# Reviewing antibody mutations against a frog THD domain

The surface this antibody Fv covers is a patch of strands and adjoining loops on a THD domain-containing protein from Neobatrachia. Hydrophobic side chains lie there among polar and charged ones.

Target sequence: MDYLSGNRSLLHLVPKLIYSNASQDRTEISWKVFLKEGKSLEVEGKSVQVKHSGIYLIYSQVFYKDNTYTMGHIILRKKDGDSEDSDKLLSCIQSMPGDRALAYNTCYTSGVFRLCKGQTISLVIPRINATLDISSQATFLGIVRL

Starting Fv: VH: EVQLVESGGGLIQPGGSLRLSCAASGLTVSNYHMSWVRQAPGKGLEWVSVIKTDGSIYYADSVKGRFTISRDNSKNTLYLQMNSLRAEDTAVYYCAREQPPDDSWGQGTLVTVSS VL: DIQMTQSPSSLSASVGDRVTITCQASQDIYFFLNWYQQKPGKAPKLLIYDMSKLQTGVPSRFSGSGSGTDFTFTISSLQPEDIATYYCQQTKKHPWTFGQGTRLEIK

Here is the predicted structure of the unmutated complex.
């Protein structure tokens, strides 16, 4: 079995529900846990809270069933729970076929980031009412402490 | 070979009505979001209206309540019904498919609203 | 509605010059920005979509870049055939508003 330390932690999240945020014109996803190890990461609805500072791998995939010509998603880092200040850590852009019968595509992205205790990570689709495939093999968000 | 051909423009007095047509070939209008964009003489582009594939419709505030976008799928044609026309509606009207990077625009049809 | 403010409104440059046009959105439009070229008497022609992607058949001297609300269109070496009016357009949210345009002339 692998060597484990108190610093090792991971989450693999799959969709629970899709929400439309009219005030910010975007689609949001609340998550349920598929796999969790350690204590450095906690899911809270639409967000993941970082409990220990460190270096993390973030990965995500969204499966779109939407004929709006371009879809995508953004990984946001919010530095303080009360702050409106957020960074775009990752941007994933995918062209969509215009013909609705063919309008299926995925967008996968990943990156490595230094995260600080108290920061939150979320995934947003910057178009409201986006049509997604929310099955666990199609759309997911993962974070791994390295 | 996508073609969009506008027609129905002309000279009309204020308060009058016109219906613009956009005949499509090489695409099925019901499969795409289809829009009208206008350009007053010597001025910039102004988005006017869209009909989306699910049937939802949006208008620019400047035309809301006066213009109606529609499509006839049996004729593969997009329409813009323009009522209560004003001098500021004078423009070239373009039909377009909202599908960048597929740059599908018609050649435009001129509407002149003048007493 | 999302307002698009384009600058300058007109400019004059020599063949071979680097030309820069900017566009500012009234709210975050992420990467949902297009650039169009329009020559007199013609329909607009798409040059750049999704902020920086070059349309097929468009010369590599054209480019786009930006972030969130501030976007830049560049012609690296102006050619005589580039005389046109250039428009940005946001595609984040209907209505898909245009900037007011930039008229480019050759000295």
């Amino acid at each position: 079995m692998d060597y484990l330390s108190g610093n090792r932690s991971l989450l693999h999240l799959v969709p629970k529900l899709i929400y439309s945020n009219a005030s910010q014109d975007r689609t949001e996803i609340s998550w349920k846990v598929f796999l969790k190890e350690g204590k450095s990461l906690e899911v809270e609805g639409k967000s993941v809270q970082v409990k220990h500072s460190g270096i993390y791998l973030i990965y995500s995939q969204v499966f779109y069933k939407d004929n709006t010509y371009t879809m995508g998603h953004i990984i946001l880092r919010k530095k303080d729970g009360d702050s409106e200040d957020s960074d775009k850590l990752l941007s994933c852009i995918q062209s969509m076929p215009g013909d609705r019968a063919l309008a299926y595509n995925t967008c996968y992205t990943s990156g490595v980031f230094r995260l600080c205790k108290g920061q939150t990570i979320s995934l947003v689709i910057p178009r409201i009412n986006a049509t997604l495939d929310i099955s666990s093999q199609a759309t997911f968000l993962g974070i791994v402490r390295l | 070979e996508v073609q969009l051909v506008e027609s129905g423009g002309g000279l009309i007095q204020p308060g009058g009505s016109l219906r613009l047509s956009c005949a499509a070939s090489g695409l099925t209008v019901s499969n795409y979001h289809m829009s009208w964009v206008r350009q007053a003489p010597g001025k910039g582009l102004e988005w006017v209206s869209v009909i989306k594939t699910d049937g939802s419709i949006y208008y620019a505030d400047s035309v809301k309540g006066r213009f109606t976008i529609s499509r006839d799928n049996s004729k593969n044609t997009l329409y813009l019904q323009m009522n209560s026309l004003r001098a500021e509606d004078t423009a070239v009207y373009y039909c377009a498919r909202e599908q960048p990077p597929d740059d599908s625009w018609g050649q435009g049809t001129l509407v002149t609203v003048s007493s | 509605d999302i307002q698009m403010t384009q600058s300058p409104s007109s400019l004059s440059a020599s063949v071979g010059d680097r030309v820069t046009i900017t566009c500012q959105a009234s709210q975050d439009i992420y990467f949902f920005l297009n650039w169009y070229q329009q020559k007199p008497g013609k329909a607009p022609k798409l040059l750049i979509y999704d902020m920086s992607k070059l349309q097929t058949g468009v010369p590599s001297r054209f480019s786009g870049s930006g972030s969130g609300t501030d976007f830049t269109f560049t012609i690296s070496s102006l050619q005589p055939e580039d005389i046109a009016t250039y428009y940005c357009q946001q595609t984040k949210k209907h209505p898909w508003t245009f900037g007011q345009g930039t008229r480019l002339e050759i000295k």

The structures, and every verdict on whether a mutation helps, hurts or leaves binding unchanged, come from computation rather than experiment. Binder residues are marked HC (heavy chain) or LC (light chain) and numbered sequentially along each chain; unmarked residues belong to the target. Each candidate is compared with the parent sequence, the best design so far.

## 1. HC Y32N and LC H94F

This pair is predicted to strengthen binding and becomes the parent sequence. LC Phe94 packs against Tyr69, where the histidine had no stable contact. HC Asn32 largely gives up the tyrosine's packing on Gly98, but its neighbours HC Asn31 and HC His33 gain hydrogen bonds to Arg100 and Asn67, respectively. Either mutation could be responsible.

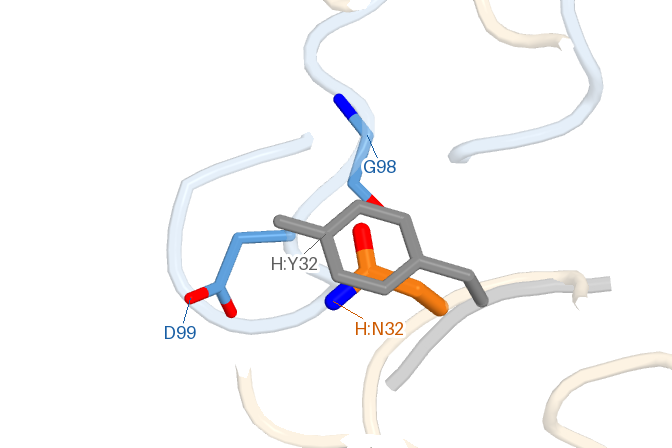
HC Y32N beside Gly98 and Asp99, with the old side chain gray, the new one orange and target residues blue. These views use one predicted model apiece and draw its polar contacts as dashes; only those that persist from model to model count as bonds in the text.

## 2. HC S30G and LC K93R

These mutations are predicted to be neutral, so the parent sequence stays. HC Ser30 only grazed Arg100, leaving glycine little to lose. LC Arg93 rests against Asp25 without the lysine's salt bridge, which suggests that this bridge is dispensable here.

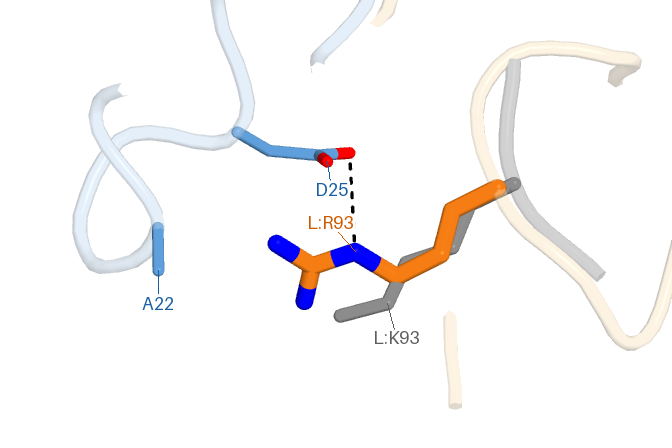
LC K93R with Ala22 and Asp25.

## 3. LC Y49E, S52K and W96I

The model rates this candidate more likely to bind, and all three mutations carry forward. LC Glu49, in the framework, hydrogen-bonds to Ser95, which the tyrosine only brushed, while LC Asp50 loses its bond there. LC Ile96 packs on Tyr69 as tryptophan did, and LC position 52 stays clear of the target. Elsewhere, HC Lys52 engages Thr68. The gain cannot be assigned to one mutation.

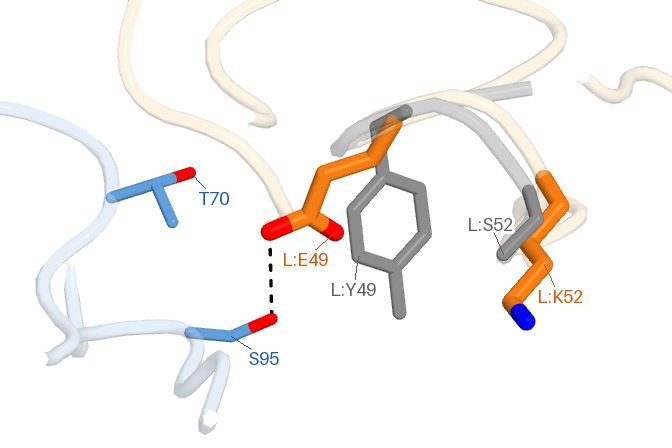
LC Y49E and S52K with Thr70 and Ser95.

## 4. HC D102S and LC K93R

Together these are predicted to weaken binding and are dropped. HC Asp102 in CDR-H3 hydrogen-bonded to the Gly98 backbone; the shorter serine makes no lasting contact. LC Arg93 keeps the Asp25 salt bridge this time and was tolerated in candidate 2, so losing the aspartate is the likelier cause.

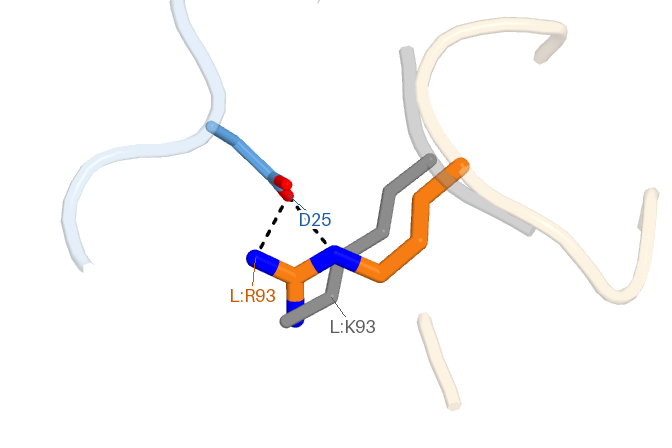
LC K93R next to Asp25.

## 5. HC D102F and LC F31D

This combination is predicted to be strongly deleterious and is discarded. The model cannot place it reliably, so only the old contacts offer clues. LC Phe31 in CDR-L1 covered Thr70, Met71, Gly72, Ile74, Ile93 and Pro126, a largely nonpolar patch ill suited to a charged aspartate. Phenylalanine at HC 102 also cannot supply the side-chain hydrogen bond to Gly98.

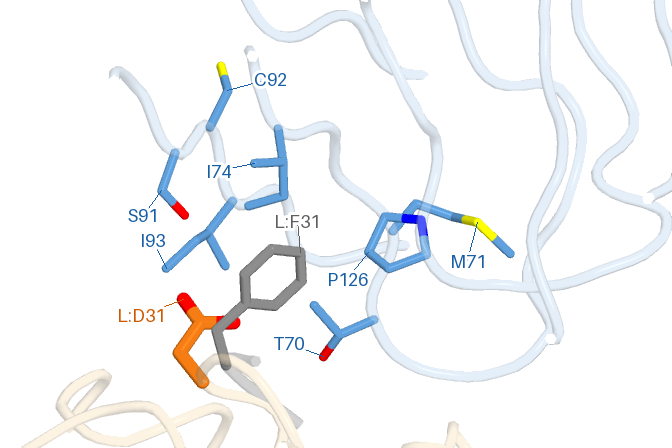
LC F31D, overlaid on the parent's pose, near Met71, Ile74, Ile93 and Pro126.

## 6. HC H33F and LC K92Y

By the model, this candidate is less likely to bind, and it is set aside. HC Phe33 packs along Asn67, Thr68 and Tyr69 but lacks the ring nitrogens that let histidine hydrogen-bond to Asn67. LC Tyr92 still contacts Pro126, yet loses the lysine's bonds to the Asp25 and Pro126 backbones. The new contacts apparently do not make up for these polar losses.

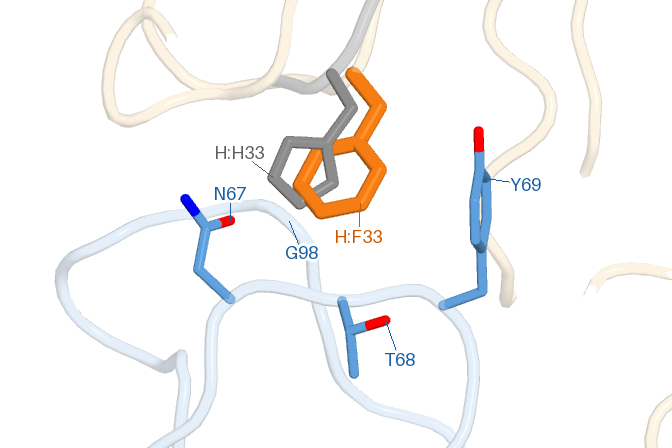
HC H33F among Asn67, Thr68 and Tyr69, with the old binder overlaid on the new pose.

## 7. LC Y30Q, F32Y and M51N

These three are predicted to impair binding severely, and none is kept. No trustworthy binding mode emerges. LC Tyr30 packed on Ile74, Lys88 and Pro126, and LC Phe32 on Thr70, Pro126 and Arg127, while LC Met51 only skimmed Ile93. Each replacement is more polar, which plausibly disfavors burial against this surface.

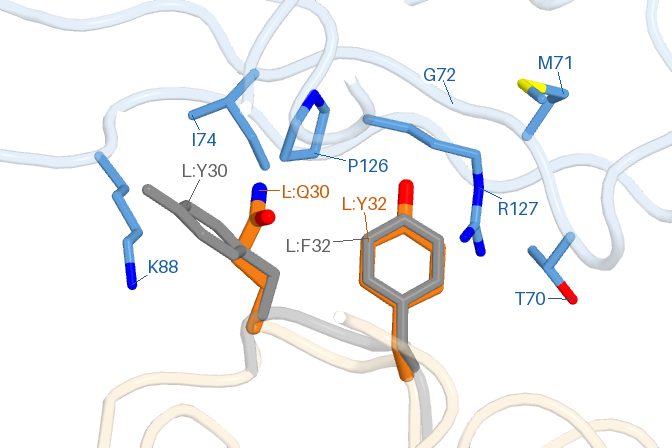
LC F32Y and Y30Q, overlaid on the parent's pose, near Ile74, Lys88, Pro126 and Arg127.

## 8. HC E98M and LC Y30L

Predicted binding is essentially unchanged, and the parent sequence stands. LC Leu30 reproduces the tyrosine's packing on Ile74, Lys88 and Pro126, suggesting that hydrophobic reach matters more here than a ring or hydroxyl. HC position 98 has only marginal contact with Tyr69 either way.

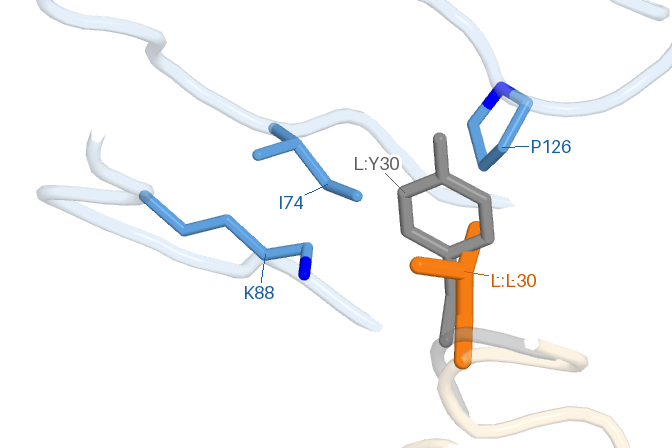
LC Y30L against Ile74, Lys88 and Pro126.

## 9. HC N31Y and LC K92V

The model finds this pair much less likely to bind, so it goes no further. HC Tyr31 keeps the backbone bond to Arg100 and packs more widely, but nearby HC His33 loses its hold on Asn67. LC Val92, short and nonpolar, cannot bond to the Asp25 and Pro126 backbones. The same polar links fail in candidate 6, hinting that they matter.

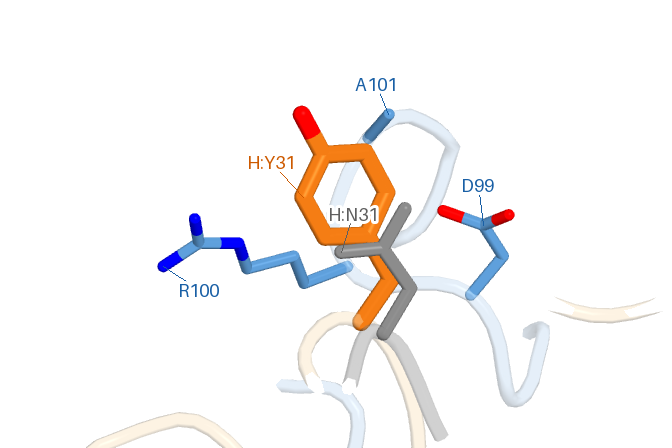
HC N31Y alongside Asp99, Arg100 and Ala101.

## 10. LC Y30I and F31L

This candidate is predicted to weaken binding and is not retained. LC Ile30 keeps Ile74 and Pro126 but misses Lys88, while LC Leu31 packs only on Ile93. HC Asp102 also loses its bond to Gly98. Hydrophobicity alone seems insufficient at LC 31, where the broad ring covered much more surface.

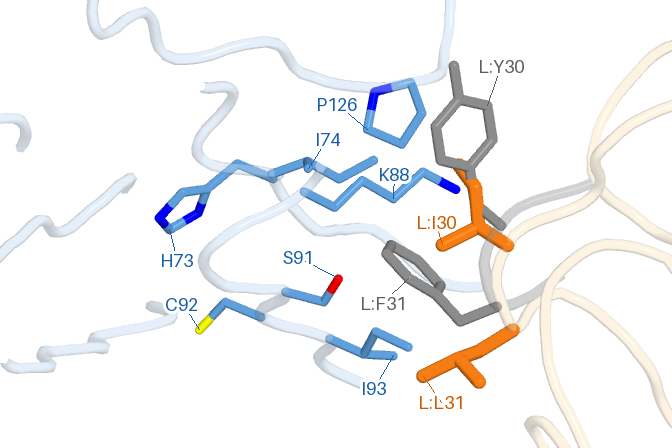
LC F31L and Y30I with Ile74, Lys88, Ile93 and Pro126.

## 11. HC I57T and LC E49Y

The pair is predicted to be beneficial and becomes the parent sequence. Restoring LC Tyr49 removes the glutamate's hydrogen bond to Ser95, so that bond is evidently not essential. HC position 57 has no consistent target contact before or after. HC Gln99 gains packing on Asn67, but the contacts do not clearly explain the improvement.

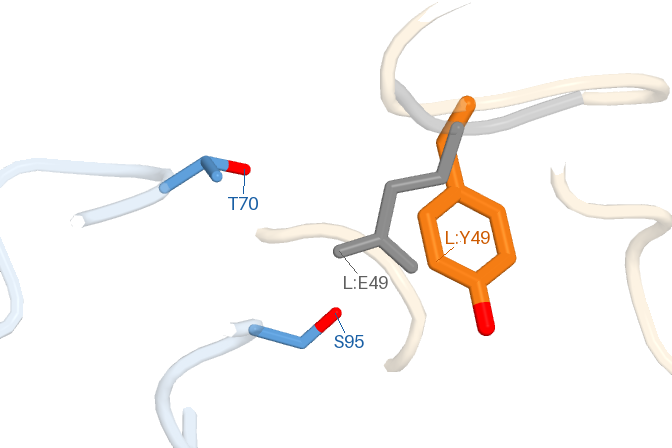
LC E49Y near Thr70 and Ser95.

## 12. HC V50L with LC D28L and F31S

A large drop in binding is predicted, leaving the parent sequence in place. LC Leu28 cannot form the aspartate's salt bridge with Lys88, and little LC Ser31 vacates the nonpolar patch, scarcely reaching Ile93. HC Leu50 packs on Tyr69 more fully than valine did, apparently too little to compensate.

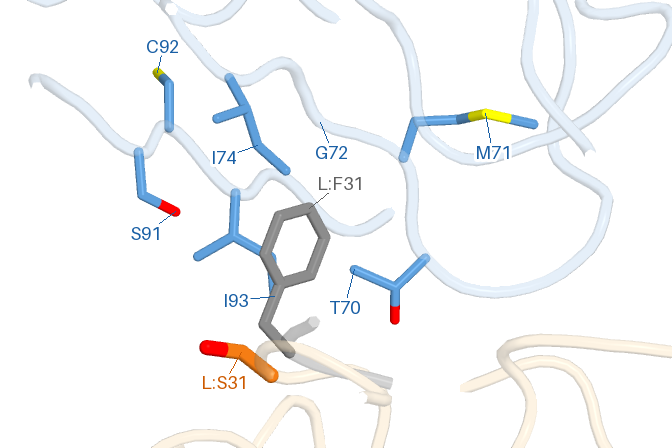
LC F31S facing Thr70, Met71, Ile74 and Ile93.

## 13. HC K52Q and P100G

The predicted effect is neutral, and neither mutation is adopted. HC Gln52 loses the lysine's hydrogen bond and packing with Thr68, but HC His33 takes up both, perhaps offsetting the loss. HC Pro100 had only glancing contact with Ser95 and Met96, and glycine makes no steady contact.

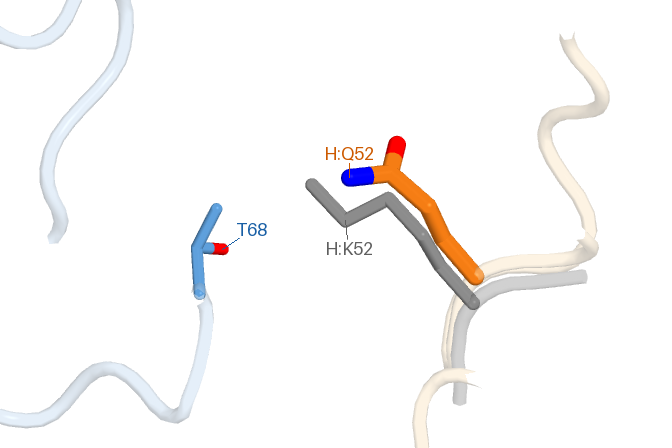
HC K52Q beside Thr68.

## 14. LC F31L, F32V and T91W

This candidate is far less likely to bind, by the model, and is rejected. Its position on the target is uncertain. Both rings that packed on Thr70 and Pro126 give way to smaller side chains, and tryptophan may crowd the spot where LC Thr91 met Tyr69 and Arg127.

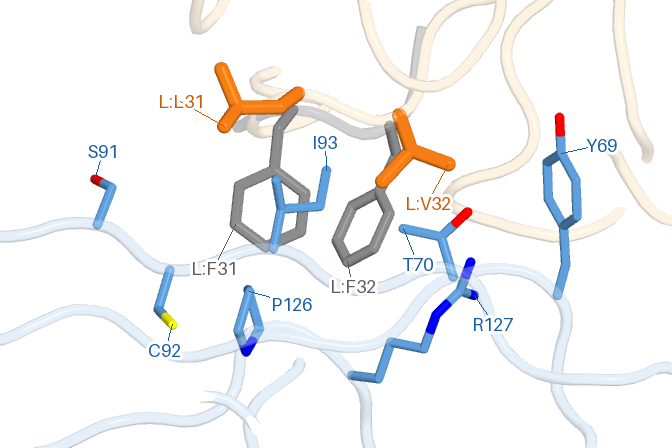
LC F31L and F32V, overlaid on the parent's pose, near Thr70, Ile93, Pro126 and Arg127.

## The final design

Candidate 11 is the best overall, carrying HC Y32N and I57T with LC S52K, H94F and W96I. Its interface is modelled confidently, and it is predicted to bind far better than the starting Fv.

Final Fv: VH: EVQLVESGGGLIQPGGSLRLSCAASGLTVSNNHMSWVRQAPGKGLEWVSVIKTDGSTYYADSVKGRFTISRDNSKNTLYLQMNSLRAEDTAVYYCAREQPPDDSWGQGTLVTVSS VL: DIQMTQSPSSLSASVGDRVTITCQASQDIYFFLNWYQQKPGKAPKLLIYDMKKLQTGVPSRFSGSGSGTDFTFTISSLQPEDIATYYCQQTKKFPITFGQGTRLEIK

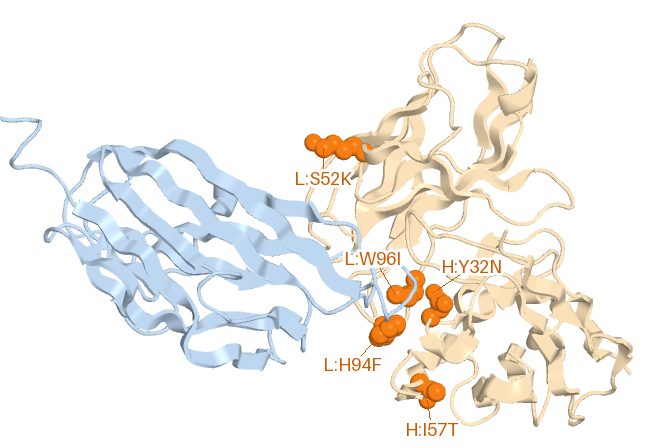
The whole final complex, with the target pale blue, the binder pale orange and side chains that differ from the start as orange spheres.

## What this target wants

Mutations always come in groups here, so preferences at single positions are inferences. The predictions favor a hydrophobic CDR-L1 over Ile74, Ile93 and Pro126: phenylalanine at LC 31 and 32, and tyrosine or leucine at LC 30. Tyr69 is a further packing site, met by LC Phe94, LC Thr91 and HC Gln99.

Around these, the predictions favor polar partners: HC Asn31 for Arg100, HC His33 for Asn67, HC Asp102 for the Gly98 backbone, LC Lys92 for the Asp25 and Pro126 backbones, and LC Asp28 for Lys88. HC 30, 52, 98 and 100 and LC 93 appear more forgiving.

The predictions argue against making LC Phe31 or Phe32 smaller or more polar, and against trading those polar partners for hydrophobic side chains, even where packing increases.